Nanobody mutations against a DGC domain protein

Target, a DGC domain protein: MRKKDLPIVYSCSGCSSAAQTANSVAIKMDRESIAEMSCIAGVGGDVKPLVDTAKSGRDIIAIDGCPLACCKNVLARHDVKPKHHFDLSHFKIPKRKGQDPDPTNVYHAYDQVLANILQR

Starting nanobody (each chain numbered sequentially): QWQLVESGGGLVQAGGSLRLSCTASGFTVRDKLMAWYRQTAGNEREWVAFIYLDGTQNYAKSVKGRFTISRDNAKNTVYLQMNSLKPEDTAVYYCATVRRERPGRIASLYWGQGTPVTVSS

Computed backbone of the complex, before any changes:
């Protein structure tokens, strides 16, 4: 199966714990062959092959870590609307959330994203 | 053609255990995300557990600590071990995996026929 047969996932690229969680979810989707992760920074920088990928007609999943919705807004600059958009700031973290990003939080966010996109 | 066949459901008293099996044909369970879902009458199917390609498992909050998903690649089979069963676990249990119907589209769930589980109080 070719990677370009998959939908595309983009995540925000900030260093905050929420942005790191969004990035980790996108990476996990790629490693599990749910979607191909592509480069949002390339789309934001108007890099032609990466913009062409965003405009390919493939389904797009966009994952942002906060309400500023940087990933979604970068896509919108190129008239690209993701099929699914997630803002992880609205996801509840387990009551024992620690100081560091915890793999449990990534799995929790990943499972919620998967359940949402796969229920069709 | 793909097929998922669930078995092992039945009637059990609260506090008891059951082990569900899901045997696949047409694809290799090692190469797929595998899932268990369940459905009570009049409700949508709800997610119970995932086992990922790397063997990592995750569970719905309502079953964590009581249910275990596992995979036997030699038998092309996925299991759900259900311990400490409660009446609210009564449902039809479905095995599922992802199947891509069209290139470039988000995959959909492909379902088995289901196996009923009844937990009496």
């Amino acid at each position: 199966m070719r990677k370009k047969d998959l939908p595309i996932v983009y995540s925000c690229s900030g260093c905050s714990s929420a942005a790191q969680t969004a990035n980790s979810v996108a990476i996990k989707m790629d490693r599990e062959s749910i979607a191909e992760m592509s480069c949002i920074a390339g789309v934001g920088g108007d890099v032609k092959p990466l913009v062409d990928t965003a405009k390919s007609g493939r389904d797009i999943i966009a994952i942002d870590g906060c309400p500023l919705a940087c990933c979604k807004n970068v896509l919108a600059r190129h008239d690209v609307k993701p099929k699914h958009h997630f803002d992880l700031s609205h996801f509840k973290i387990p009551k024992r959330k620690g100081q560091d990003p915890d793999p449990t939080n990534v799995y929790h966010a990943y499972d919620q994203v998967l359940a949402n996109i796969l229920q069709r | 053609q793909w097929q998922l066949v669930e078995s092992g459901g039945g009637l059990v008293q609260a506090g008891g255990s059951l082990r569900l099996s899901c045997t696949a044909s047409g694809f290799t369970v090692r190469d797929k995300l595998m899932a268990w879902y369940r459905q009570t009458a009049g409700n949508e199917r709800e997610w119970v557990a995932f086992i990922y390609l790397d063997g990592t498992q995750n569970y719905a909050k309502s079953v964590k600590g009581r249910f275990t998903i596992s995979r036997d690649n030699a038998k092309n089979t996925v299991y759900l071990q259900m311990n400490s069963l409660k009446p609210e676990d009564t449902a039809v249990y479905y095995c599922a995996t992802v199947r891509r119907e069209r290139p470039g589209r988000i995959a959909s769930l492909y379902w088995g026929q289901g196996t009923p589980v009844t937990v009496s109080s």

All structures and binding effects described here were computed, and none was measured.

1. Aspartate in place of Leu109, in the nanobody's CDR3, reduced predicted binding. The leucine had rested against target Leu118, and the mutant could not be placed reliably on the target. A charged group was probably a poor partner for that nonpolar side chain. The starting sequence remained the working design.

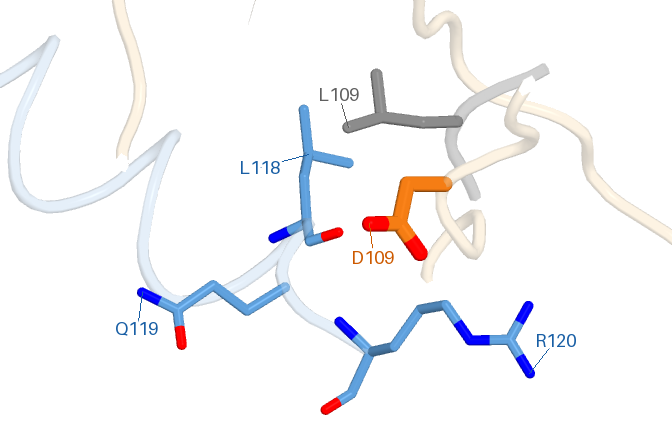
Aspartate in place of Leu109 near target Leu118, Gln119 and Arg120, with the old side chain gray, the new one orange and target residues blue. Throughout, dashed lines are the polar contacts of just the one model drawn; the discussion ignores those that don't recur across predictions.

2. Phenylalanine in place of Leu109 was predicted to boost binding. It kept the contact with target Leu118, reached target Gln119 and formed a backbone-to-backbone hydrogen bond with Leu118. Elsewhere in the nanobody, framework Arg45 gained a backbone hydrogen bond to target Gln119, while Val98 lost touch with Leu118. The larger ring may have covered this end of the target helix more fully. This mutant became the working design.

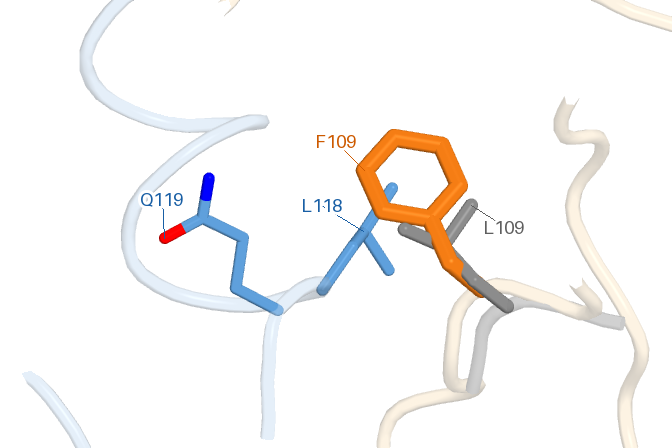
Phenylalanine in place of Leu109, with target Leu118 and Gln119.

3. With glutamate in place of Arg105 in CDR3, predicted binding was greatly reduced. The arginine had lain against target Asp59, forming a salt bridge with it and a hydrogen bond to the backbone of target Gly57. The mutant yielded no dependable model of the complex, plausibly because reversing the charge turned attraction into repulsion.

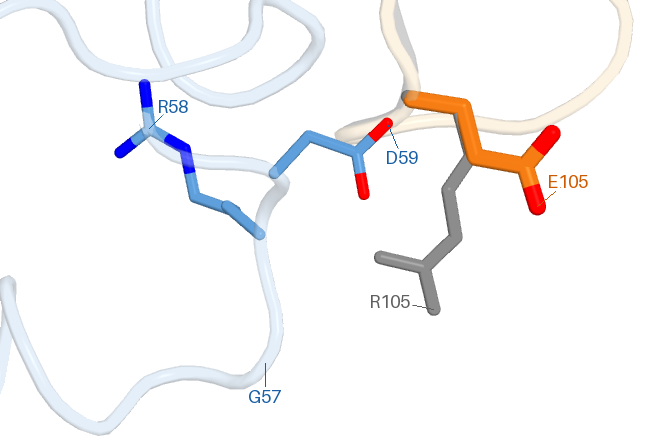
Glutamate in place of Arg105, with target Gly57, Arg58 and Asp59.

4. Aspartate in place of Arg105 came out far behind the working design in the prediction. Its binding geometry was uncertain, but the shorter acid, like glutamate, could not replace the salt bridge to target Asp59 and would presumably repel it. Arg105 was kept.

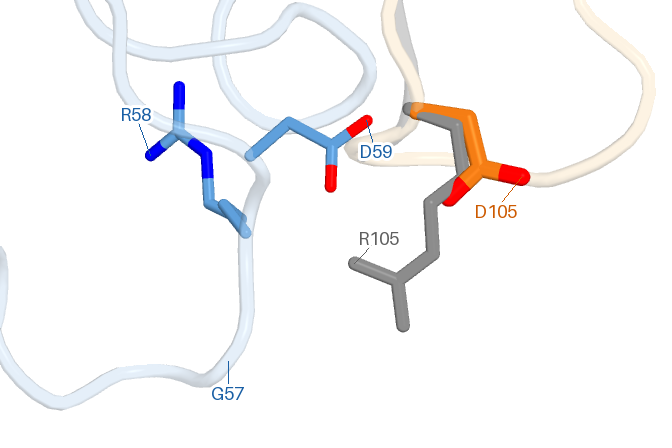
Aspartate in place of Arg105, with target Gly57, Arg58 and Asp59.

5. Valine in place of Phe109 had a negative predicted effect. It still touched target Leu118 but lacked phenylalanine's backbone hydrogen bond to that residue and its contact with target Gln119. Nanobody Arg45 also lost its bond to Gln119, and nanobody Val98 its contact with target Ile34. Nonpolar character alone seemed insufficient without the ring's reach, and Phe109 stayed.

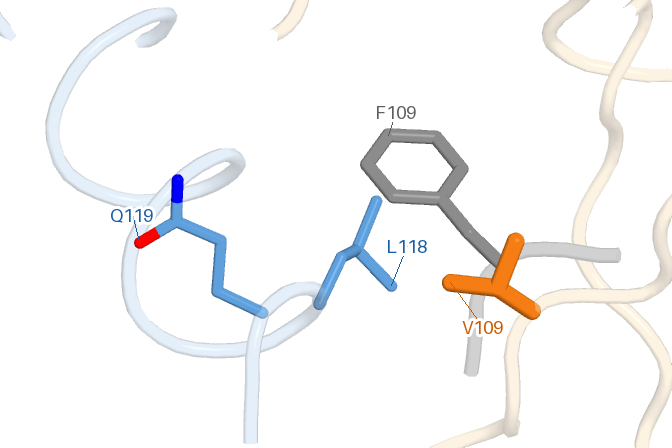
Valine in place of Phe109, with target Leu118 and Gln119.

6. Tyrosine in place of Arg100 in CDR3 was predicted to diminish binding. Arginine had touched target Leu6 and hydrogen-bonded to the backbone of target Ser33. Tyrosine did the same, while also meeting target Met1 and Ile34 and bonding to the Ile34 backbone. Nanobody Phe109 gained a backbone hydrogen bond to target Arg120, and nanobody Thr56 lost contact with target Tyr107. These changes, mostly gains, did not explain the result, and the mutation was dropped.

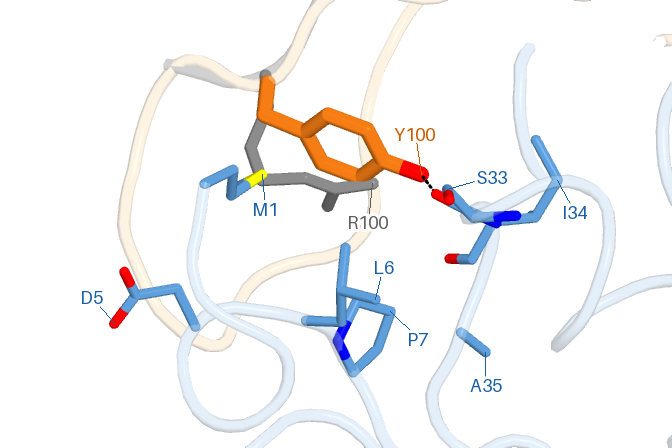
Tyrosine in place of Arg100, with target residues including Met1, Leu6, Ser33 and Ile34.

7. Aspartate in place of Ser108 in CDR3 was predicted to be highly damaging. Serine had only grazed target Leu118, yet the mutant had no well-defined position on the target. Lost contact seemed too small a cause, and the cost of bringing a charge near the leucine may have mattered more. Ser108 was retained.

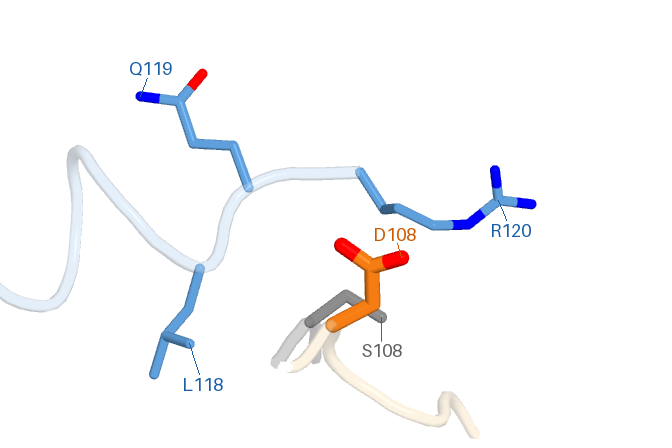
Aspartate in place of Ser108, with target Leu118, Gln119 and Arg120.

8. Tyrosine in place of Asn58, in the nanobody's CDR2, sharply reduced predicted binding. Asparagine had hydrogen-bonded to target Asp111, whereas the mutant's interface was too uncertain to read. The rigid ring may have been unable to fit while offering its polar group to that carboxylate. The working design stood.

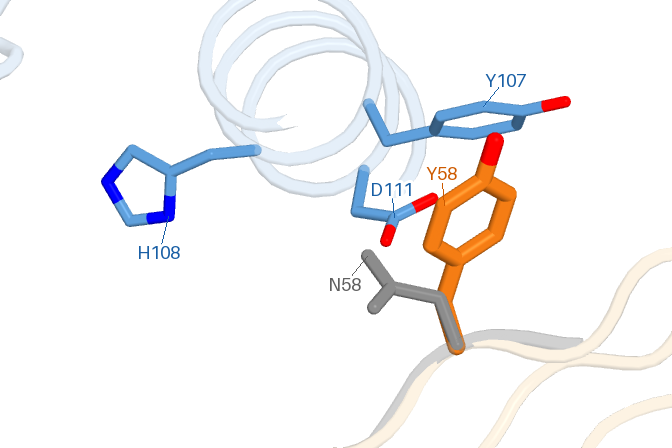
Tyrosine in place of Asn58, overlaid on the earlier design's pose, with target Tyr107, His108 and Asp111.

9. Lysine in place of Arg105 left predicted binding essentially unchanged. Lysine preserved the contact and salt bridge with target Asp59 but not the hydrogen bond to the backbone of target Gly57. This suggested that the positive charge mattered more than that bond. The working design kept its arginine.

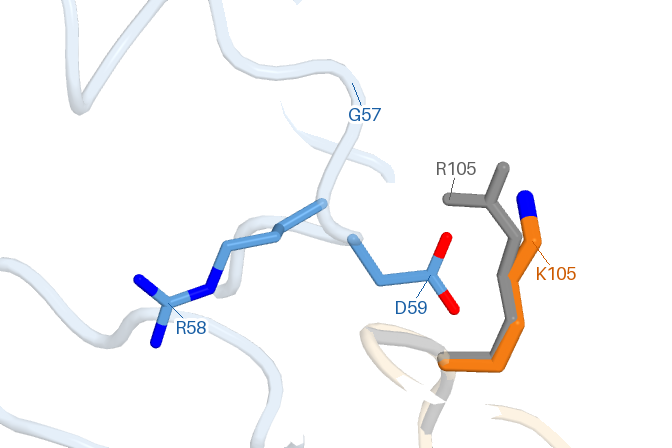
Lysine in place of Arg105, with target Gly57, Arg58 and Asp59.

10. Tryptophan in place of Gly104 in CDR3 came out behind in the prediction. Glycine's backbone had hydrogen-bonded to the backbones of target Asp5 and Asp59. Tryptophan kept those bonds, added one to the backbone of target Lys4 and leaned on target Asp5 and Arg58. The contacts gave no reason for the decline, though a side chain might have strained a loop shape that suited glycine. Gly104 stayed.

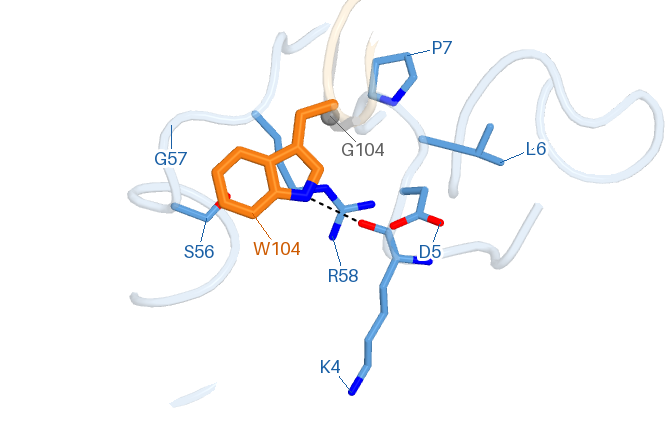
Tryptophan in place of Gly104, with target residues including Lys4, Asp5 and Arg58.

11. For arginine in place of Gly104, the predicted effect was strongly negative. Glycine had held its backbone close to target Asp5 and Asp59, but no trustworthy complex emerged with arginine, despite its opposite charge to theirs. Together with the tryptophan mutant, this implied that small size or backbone freedom was what counted here. The mutation was set aside.

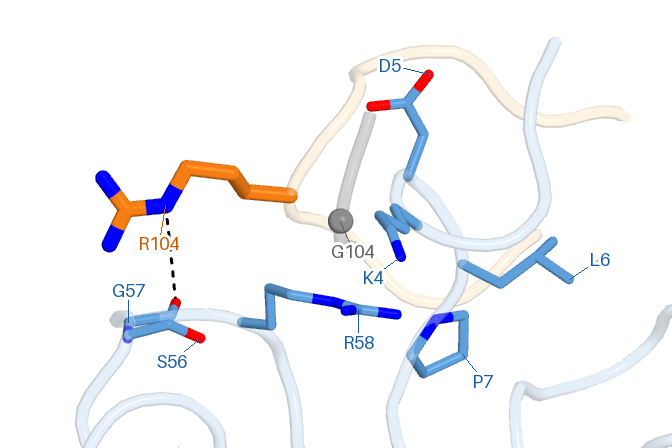
Arginine in place of Gly104, with target residues including Lys4, Asp5 and Arg58.

12. Tyrosine in place of Arg105 was predicted to diminish binding severely. A neutral ring could not reproduce arginine's salt bridge with target Asp59, and the mutant's placement was unresolved. Of the replacements tried here, only lysine was tolerated, which pointed to a need for positive charge. Arg105 again remained.

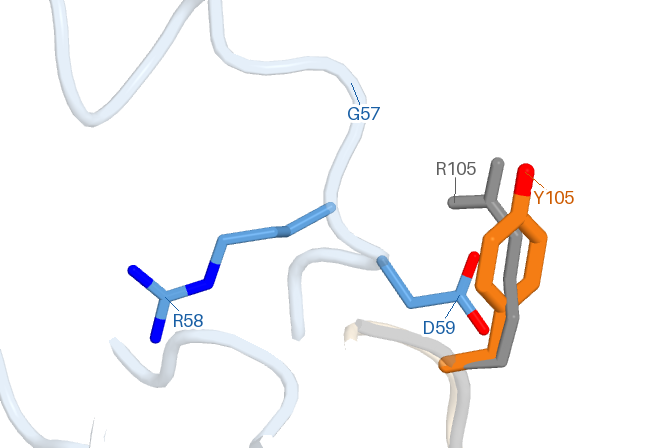
Tyrosine in place of Arg105, with target Gly57, Arg58 and Asp59.

13. Isoleucine in place of Tyr52 in CDR2 fell far behind in the prediction. Tyrosine had nestled among target Lys28, Glu32, Tyr107 and Tyr110 and hydrogen-bonded to target Asp111. No reliable arrangement was found with isoleucine, probably because it offered neither the broad ring nor the hydroxyl. Tyr52 was kept.

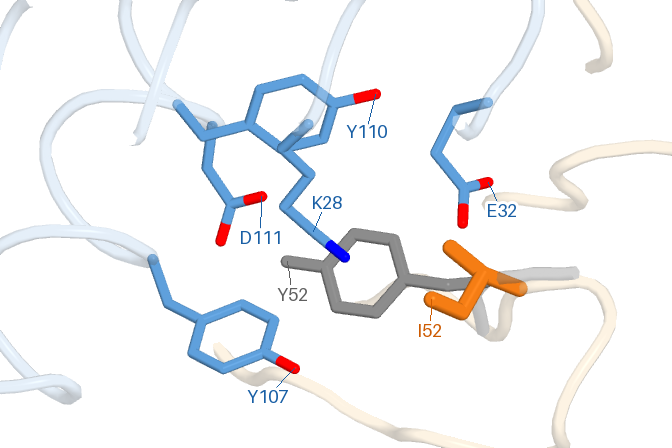
Isoleucine in place of Tyr52, overlaid on the earlier design's pose, with target Lys28, Glu32, Tyr107, Tyr110 and Asp111.

14. Methionine in place of Thr56 in CDR2 improved predicted binding. Both side chains lay against target Tyr107, and in the mutant nanobody Val98 regained its contact with target Leu118. The longer, flexible methionine may have fitted the aromatic ring better, although the contacts alone did not establish this. The mutation joined Phe109 in the working design.

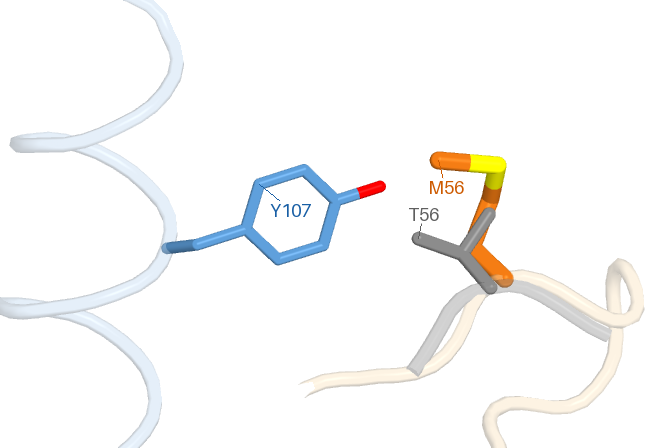
Methionine in place of Thr56, with target Tyr107.

15. Arginine in place of Asn58 was predicted to be advantageous. Where asparagine had made a hydrogen bond to target Asp111, arginine formed a salt bridge and lay along both Asp111 and target Tyr107. Nanobody Phe50 gained contact with target Ala115, and nanobody Tyr52 with target Leu114, while nanobody Leu53 lost its backbone hydrogen bond to target Glu32. A flexible, positive side chain apparently suited this acidic site in a way that tyrosine had not. The mutation was carried forward.

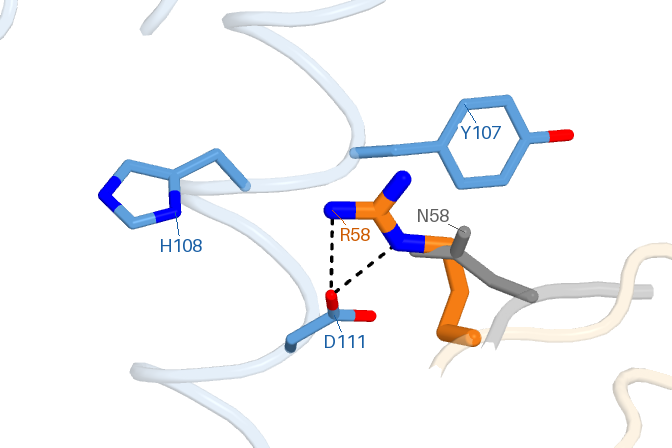
Arginine in place of Asn58, with target Tyr107, His108 and Asp111.

The best design overall carried methionine in place of Thr56, arginine in place of Asn58 and phenylalanine in place of Leu109. It came out far ahead of the start in the prediction, and its interface was modelled with confidence.

Final nanobody: QWQLVESGGGLVQAGGSLRLSCTASGFTVRDKLMAWYRQTAGNEREWVAFIYLDGMQRYAKSVKGRFTISRDNAKNTVYLQMNSLKPEDTAVYYCATVRRERPGRIASFYWGQGTPVTVSS

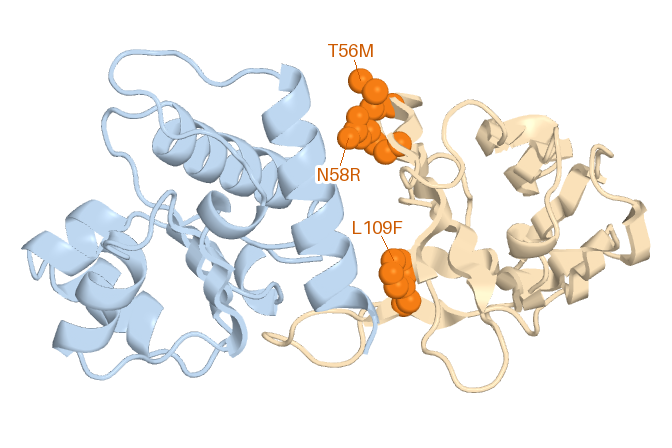
The whole final complex, with the target pale blue, the nanobody pale orange and the side chains that differ from the start as orange spheres.

Along the target helix running from Tyr107 to Gln119, the predictions favored substantial nonpolar side chains together with polar partners for target Asp111. On the nanobody, that meant tyrosine at 52 for its ring and hydrogen bond, methionine at 56 against target Tyr107, and arginine at 58 for the salt bridge. At 109, phenylalanine did better than leucine or valine against target Leu118 and Gln119. Nanobody Trp47 and Phe50 also lined this helix but were never varied.

At the target loops bearing Asp5 and Asp59, the predictions favored glycine at nanobody position 104, bonded through its backbone, and arginine or lysine at 105 to pair with target Asp59. The neighboring Ile106, also unvaried, sat among target Pro7, Ile61 and Ile117.

The predictions disfavored acidic residues at nanobody positions 105, 108 and 109, bulky side chains at 104, isoleucine at 52, and tyrosine at 58, 100 or 105. Extra contacts alone were a poor guide, since at 100 and 104 the original arginine and glycine came out ahead of residues that touched more of the target.